A minibinder for an Alicyclobacillus RCK domain, one mutant at a time

The surface this binder covered was a mostly helical patch on an RCK N-terminal domain-containing protein from Alicyclobacillus, with greasy side chains in the middle and charged and polar ones around the rim. The binder was 81 residues long and lay across the patch with its second and third helices and the loop between them.

The target sequence: MTIRMLVAAFHPESQRYVKFATESGMIVRVLDCVESEHKRLVRRFGDAVLTVRGTRGEVRKTVAAEGFEVAVVHEGEDFVLTALITQSLREAGVPLVVVVTSDITRAAMYRKLGAHQVIAADSEDEAWSALEGMLPNFATA

The starting binder: NLLDVEGMSDKEIKKLVKKMAKIVTKLLKKFKEDDDDEEVEEKKDILKIFITFIEDVLEGGTLDPKLIKQFLKYLDKFENQ

The two are predicted to dock like this:
Amino acid sequence: MTIRMLVAAFHPESQRYVKFATESGMIVRVLDCVESEHKRLVRRFGDAVLTVRGTRGEVRKTVAAEGFEVAVVHEGEDFVLTALITQSLREAGVPLVVVVTSDITRAAMYRKLGAHQVIAADSEDEAWSALEGMLPNFATA
Amino acid sequence: NLLDVEGMSDKEIKKLVKKMAKIVTKLLKKFKEDDDDEEVEEKKDILKIFITFIEDVLEGGTLDPKLIKQFLKYLDKFENQ
Repeated sequence: MTIRMLVAAFHPESQRYVKFATESGMIVRVLDCVESEHKRLVRRFGDAVLTVRGTRGEVRKTVAAEGFEVAVVHEGEDFVLTALITQSLREAGVPLVVVVTSDITRAAMYRKLGAHQVIAADSEDEAWSALEGMLPNFATA
Repeated sequence: NLLDVEGMSDKEIKKLVKKMAKIVTKLLKKFKEDDDDEEVEEKKDILKIFITFIEDVLEGGTLDPKLIKQFLKYLDKFENQ
């Protein structure tokens, strides 16, 4: 089975996750739910972009319709937005919701807000290495 | 009203967080009367995130001034529309 991964990157340096996941044979979508980021995301990720406008209810519905095995939420400067998206992905039925943070002291709070796993990492390479070890049924690749 | 959260003692911060809890409770009651609106539902979800944060702080969790400032900005918006 091909793993479908959703990336919700609220930090501009998170594009390496998409590259690593694609090279690993995954189907990757990039969540576009902040209008000011739309042009940058489409320019960078093209057809991988999953555009959602409106409230977190619309995020939940769209994500549920796509059927992802894993979602990676990369923490941004706006904690409330990060938390809302994390909750929406859990409510959408994504079986593995992972939050990536540079601040380990937030890990317990993100778990309370719906993250299945929290990765504390200072770089995308470190975060990807930890994430790769969490991926179900794909590990024989 | 500029609040210097970073200059507050732990006691002062816990007092502020208790005030924030009262504001959250008042707003949740207000929005309960206006339910059935998607924008209202999202505001209620944000307020529940604040409850989680407030409980964490009062249980001895991390006192992060940056997060407190973000929450105060959201609460101000919700009180003033």

In the starting model, the binder's I46, I49, T52 and F53 on helix 2 lay over a nonpolar stretch of the target formed by V80, A83, L84, M109 and L113. From helix 3, the binder's L67, F71 and Y74 gathered around the target's F79 and V80. At the rim, the binder's D45 paired with the target's R56, its D64 with the target's R106, and its D56 and E59 with the target's K112.

Every structure and every effect on binding described here was computed, and none was measured. A script chose the replacements, and each mutant was built from and compared with the incumbent, the best design up to that point.

1. For the L2N, K44L and G60S mutant, predicted affinity held steady. None of these binder positions had a lasting contact with the target before or after, whether in the N-terminal loop (2) or on helix 2 (44 and 60). That probably explains why such different side chains made so little difference. The starting design remained the incumbent.

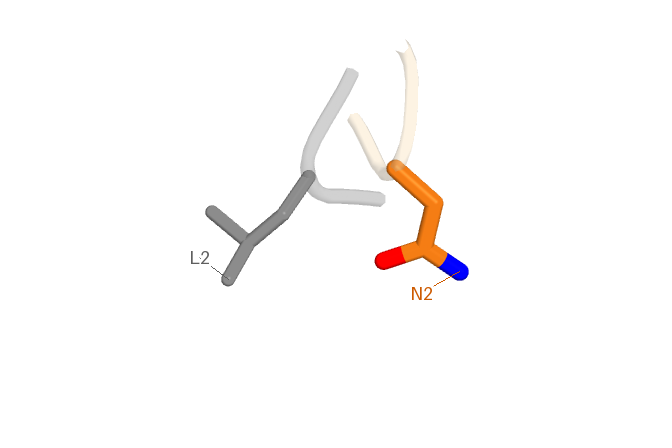
The binder's L2N, with no target residue near enough to draw; in the close-ups the old side chain is gray, the new one orange and any target residues blue. Here and below, any dashes link polar atoms that lie close in one sampled model; only those that persist from model to model count as bonds in the text.

2. The F50L, F71Y and Y74F mutant's predicted affinity fell sharply. In the incumbent, the binder's F71 lay against the target's F79 and V80, its Y74 rested on V80, and its F50 grazed that same valine. The mutant could not be placed on the target with confidence, so there were no new contacts to read. Altering this whole aromatic cluster may have spoiled the fit around the target's V80, but no single replacement could be blamed, and all were dropped.

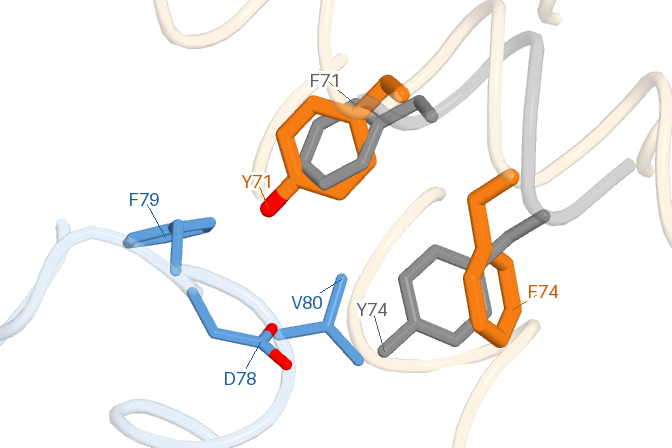
The binder's F71Y and Y74F beside the target's D78, F79 and V80.

3. With I49L and E59V, modelled binding suffered. Leucine at binder position 49 reached the same target residues as isoleucine had: A83, L84, Q87 and L113. Valine at 59 could not keep the glutamate's salt bridge to the target's K112, and the binder's D56 lost its bridge to that lysine too. The cost may have come from leaving the lysine unpaired, from leucine's different shape, or from both. The incumbent stayed.

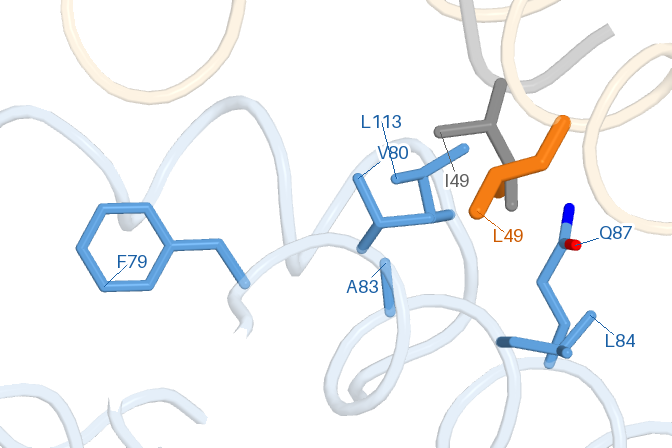
The binder's I49L among the target's F79, V80, A83, L84, Q87 and L113.

4. The K48N, T52V and D56T mutant, set against the incumbent, was predicted to be a stronger binder. Valine is about the size of threonine but has a methyl in place of the hydroxyl, and at binder position 52 it kept the contacts with the target's K112 and L113 while adding M109. Threonine at 56 stayed on the target's M109 and gave up the salt bridge to K112. Position 48 made no lasting contact either way. A less polar face plausibly suited the target's methionine and leucine, though the replacements were never tested apart. All three went into the new incumbent.

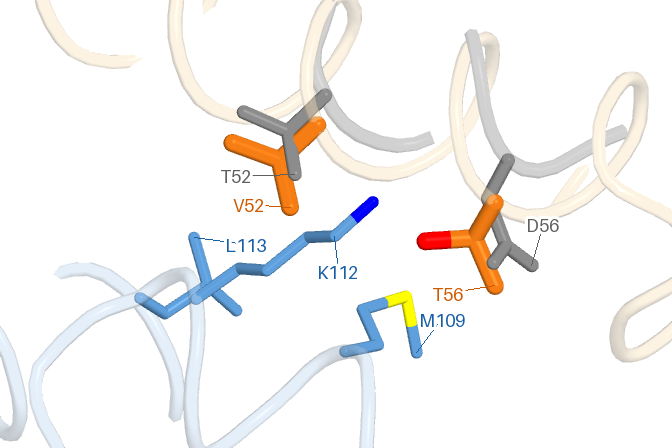
The binder's T52V and D56T next to the target's M109, K112 and L113.

5. Computationally, the binder carrying I23L and I46T compared unfavorably with the incumbent. Position 23, on helix 1, was away from the interface. The binder's I46 had sat against the target's V80 and L84, whereas the smaller, more polar threonine only brushed them, and the binder's I49 slipped off the target's Q87. Thinner packing in this setting was one possible cause, and an effect of I23L on the binder's own fold was another. Neither replacement was kept from this mutant.

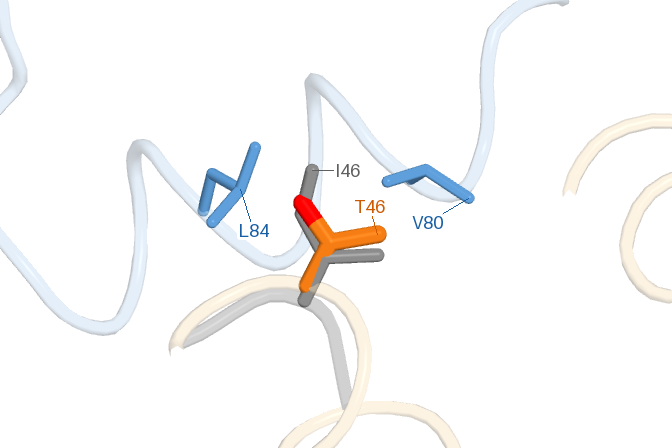
The binder's I46T near the target's V80 and L84.

6. For the D35P and V57S mutant, predicted affinity improved. Neither binder position, 35 in a loop or 57 on helix 2, held a contact with the target before or after. Elsewhere, the binder's T56 settled against the target's A108 and K112 and its E42 against the target's T55, while its I49 left the target's Q87 and its F71 left the target's F79. Proline restricts the backbone and might have adjusted how helix 2 sat, but the contacts offered no direct explanation. This mutant became the incumbent.

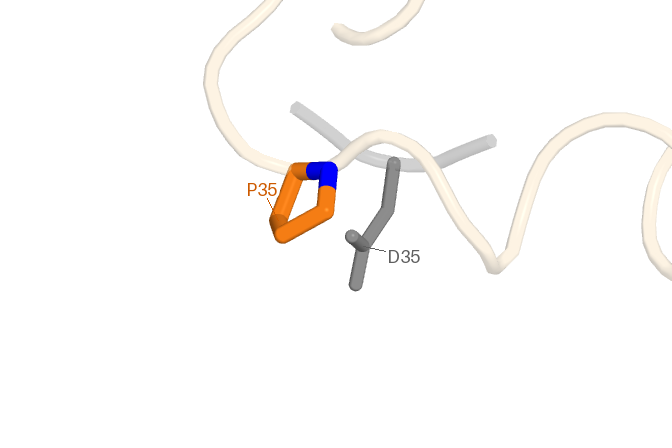
The binder's D35P, with no target residue close enough to be drawn.

7. The E39L and Y74H mutant's computed affinity dropped steeply. The binder's Y74 had rested on the target's V80 and hydrogen bonded to its D78, and the shorter histidine kept only the valine contact. The binder's E39 had just skimmed the target's T55, and leucine made no lasting contact. Nearby, the binder's E38 lost its hydrogen bond to the target's T55, and its E42 lost one to the backbone of the target's R56. Polar anchors thus gave way in two separate places, and either loss could have mattered. The mutant was discarded.

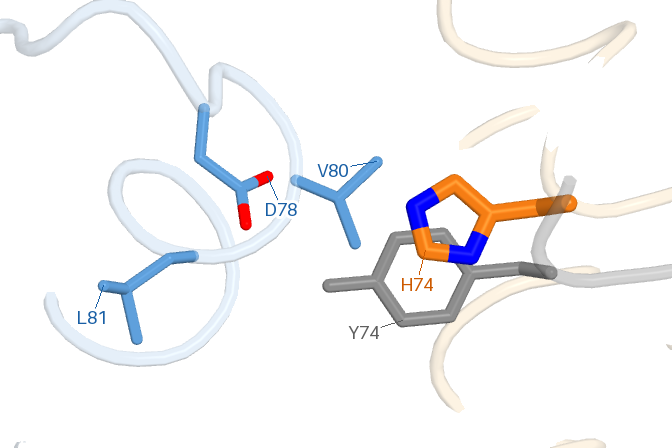
The binder's Y74H with the target's D78, V80 and L81.

8. With E39Y and F71Y, predicted binding suffered badly. Tyrosine at binder position 39 did not engage the target, and the neighboring E38 came away from the target's T55. Tyrosine at 71 still lay on the target's V80, but it brought a hydroxyl into a greasy spot, which can be costly without a hydrogen-bond partner. F71Y had also been part of mutant 2 and a bulky residue at 39 part of mutant 7, so both were suspects. The incumbent was unchanged.

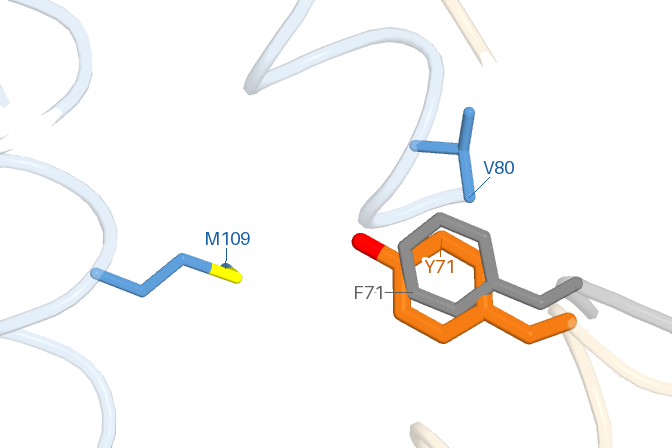
The binder's F71Y alongside the target's V80 and M109.

9. The E42M and L67F mutant was, in the model, about as good a binder as the incumbent. The binder's E42 had touched the target's T55, R56 and L84 and hydrogen bonded to the R56 backbone, and methionine kept none of this. Phenylalanine at binder position 67 stayed with the target's F79 and M109 and traded R106 for V80. Either the glutamate's contacts were worth little or the new ring made up for them. The mutant was not carried forward.

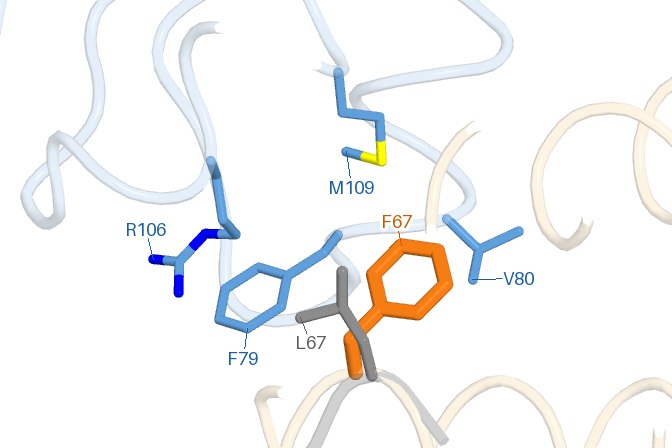
The binder's L67F amid the target's F79, V80, R106 and M109.

10. Computationally, the binder carrying E38T, I49M and T56Q bound far less favorably than the incumbent. Threonine at 38 still touched the target's T55 but lost the hydrogen bond. Methionine at 49 kept the target's A83, L84 and L113 and added Q87. Glutamine at 56 held only the target's A108, letting go of M109 and K112, and the binder's V52 also left M109. Long, flexible side chains may have fitted this face less snugly than compact branched ones, although the lost hydrogen bond could have contributed too. Nothing was kept.

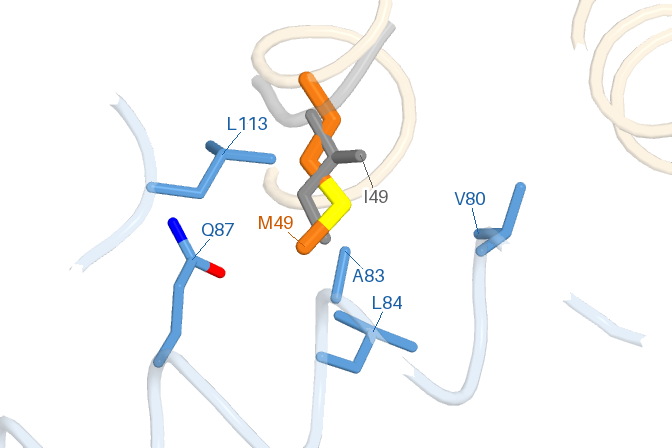
The binder's I49M facing the target's V80, A83, L84, Q87 and L113.

11. For the E38K, I49T and E55Q mutant, predicted affinity declined steeply. Threonine at binder position 49 hydrogen bonded to the target's Q87 and still touched L113, but it withdrew from A83 and L84, probably a poor trade in so nonpolar a spot. Lysine at 38 removed a like-charge pairing with the target's E58, yet forfeited the hydrogen bond to the target's T55. Binder position 55 only grazed the target's K112, as glutamate or as glutamine. The incumbent stood.

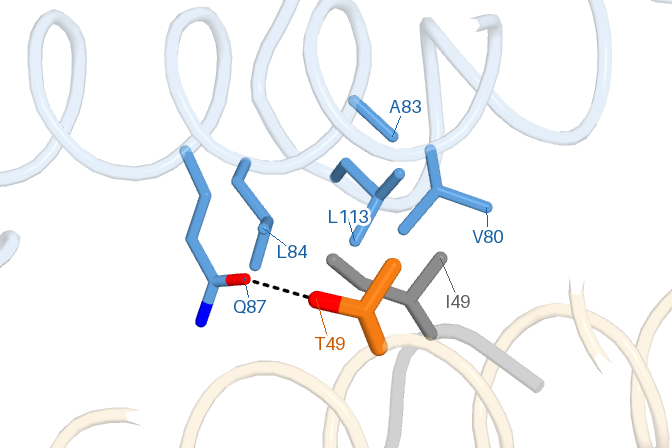
The binder's I49T with the target's V80, A83, L84, Q87 and L113.

12. The D64G and L67F mutant's modelled affinity decreased. The binder's D64, in the loop before helix 3, had formed a salt bridge with the target's R106 despite lying near the target's D103, and glycine removed both interactions. This time phenylalanine at 67 hardly reached the target's F79 and had no hold on R106 or M109. Since L67F had been tolerated in mutant 9, losing the aspartate seemed the likelier cause, perhaps partly by loosening the loop. Both replacements were dropped.

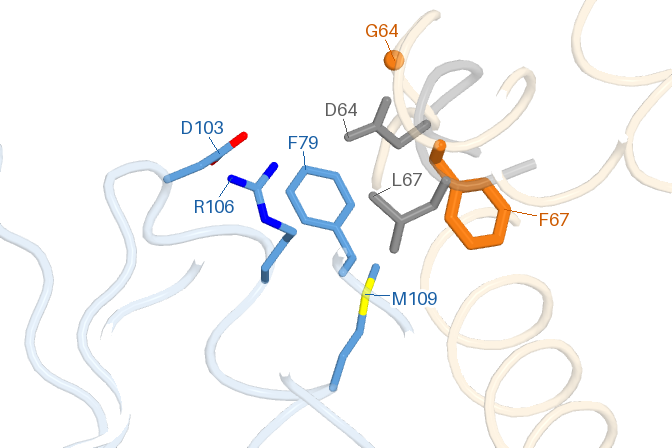
The binder's L67F and D64G near the target's F79, D103, R106 and M109.

13. With I46T and F71S, predicted binding improved. Both side chains shrank: threonine at 46 kept the target's V80 but not L84, and serine at 71 left V80 and only skimmed the target's F79. Meanwhile the binder's F50 came to rest on the target's F79 and V80, and its F53 reached F79. Removing bulk seems to have let these helix 2 rings move in. I46T had been part of a loss in mutant 5, so its effect may have depended on its surroundings, or F71S may have outweighed it. The pair entered the new incumbent.

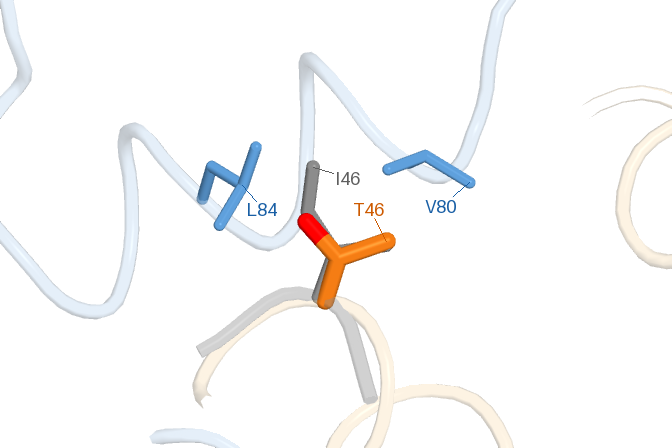
The binder's I46T beside the target's V80 and L84.

14. The V40R and F50I mutant, set against the incumbent, was predicted to bind about equally well. Binder position 40 stayed clear of the target. Isoleucine at 50 gave up the ring's hold on the target's F79 and merely brushed V80, but the binder's I49 picked up V80 and its L67 picked up the target's M109. Those neighbors may have compensated. The binder's E38 also left the target's T55 with no evident net cost. The incumbent was retained.

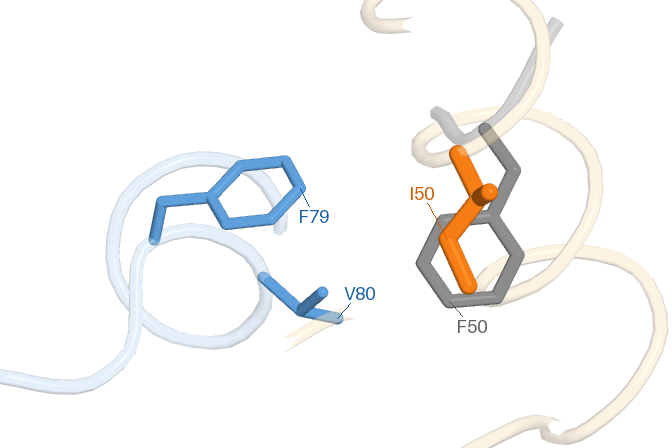
The binder's F50I by the target's F79 and V80.

15. Computationally, the binder carrying L3I, T62I and L63Y bound comparably to the incumbent. All three positions were in loops, and only 62 touched the target, resting on its T105 as either threonine or isoleucine. That edge contact seemed indifferent to whether the branched side chain was polar. These replacements were not adopted.

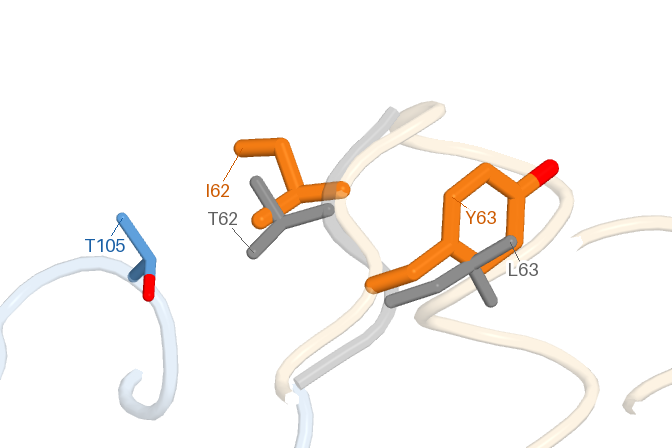
The binder's T62I and L63Y, with the target's T105.

16. For the F53W and L67Q mutant, predicted affinity declined. Tryptophan at binder position 53 kept the contacts with the target's F79 and M109, and glutamine at 67 kept those with the target's F79 and R106. However, the binder's Q70 lost its hydrogen bond to the backbone of the target's F79. A larger ring and a polar amide may each have been awkward beside that phenylalanine, but the largely unchanged contacts did not settle the matter. The incumbent stayed.

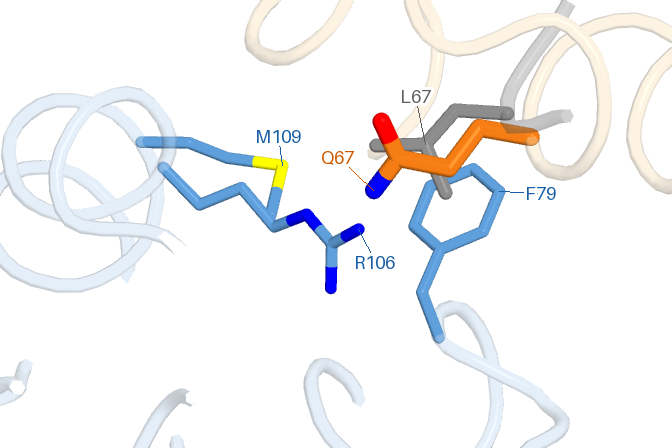
The binder's L67Q close to the target's F79, R106 and M109.

The best design overall was mutant 13, which carried D35P, I46T, K48N, T52V, D56T, V57S and F71S. It was predicted to bind far better than the starting design, and its interface was modelled with confidence.

The final binder: NLLDVEGMSDKEIKKLVKKMAKIVTKLLKKFKEDPDDEEVEEKKDTLNIFIVFIETSLEGGTLDPKLIKQSLKYLDKFENQ

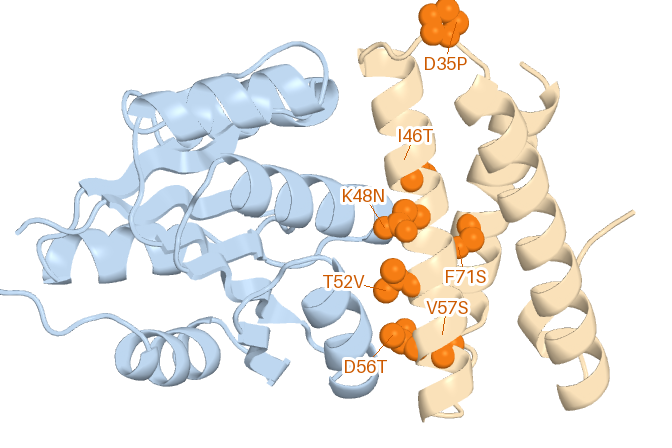
The whole final complex, with the target pale blue, the binder pale orange and the side chains that differ from the start shown as orange spheres.

What this target wanted from a binder, as far as the predictions went, was a close nonpolar fit along helix 2. They favored isoleucine at binder position 49, over the target's A83, L84 and L113, and compact branched residues at 52 and 56, valine and threonine, against the target's M109. Phenylalanine at 53 and leucine at 67 flanked the target's F79. Binder position 50 took phenylalanine or isoleucine in the final setting, where 46 and 71 were small.

At the rim, the favored design paired the binder's D45, E55, D64 and K66 with the target's R56, K112, R106 and E77, respectively. The binder's Y74 hydrogen bonded to the target's D78, its Q70 to the target's backbone at E77 and F79, and its E38 to the target's T55. Several of these residues were never varied, so their value was inferred from the model alone.

The predictions argued against replacing the binder's I49 or Y74, putting tyrosine at 71 or a bulky residue at 39, removing D64, and combining tryptophan at 53 with glutamine at 67. Each of those changes came with others, so they are cautions rather than isolated effects.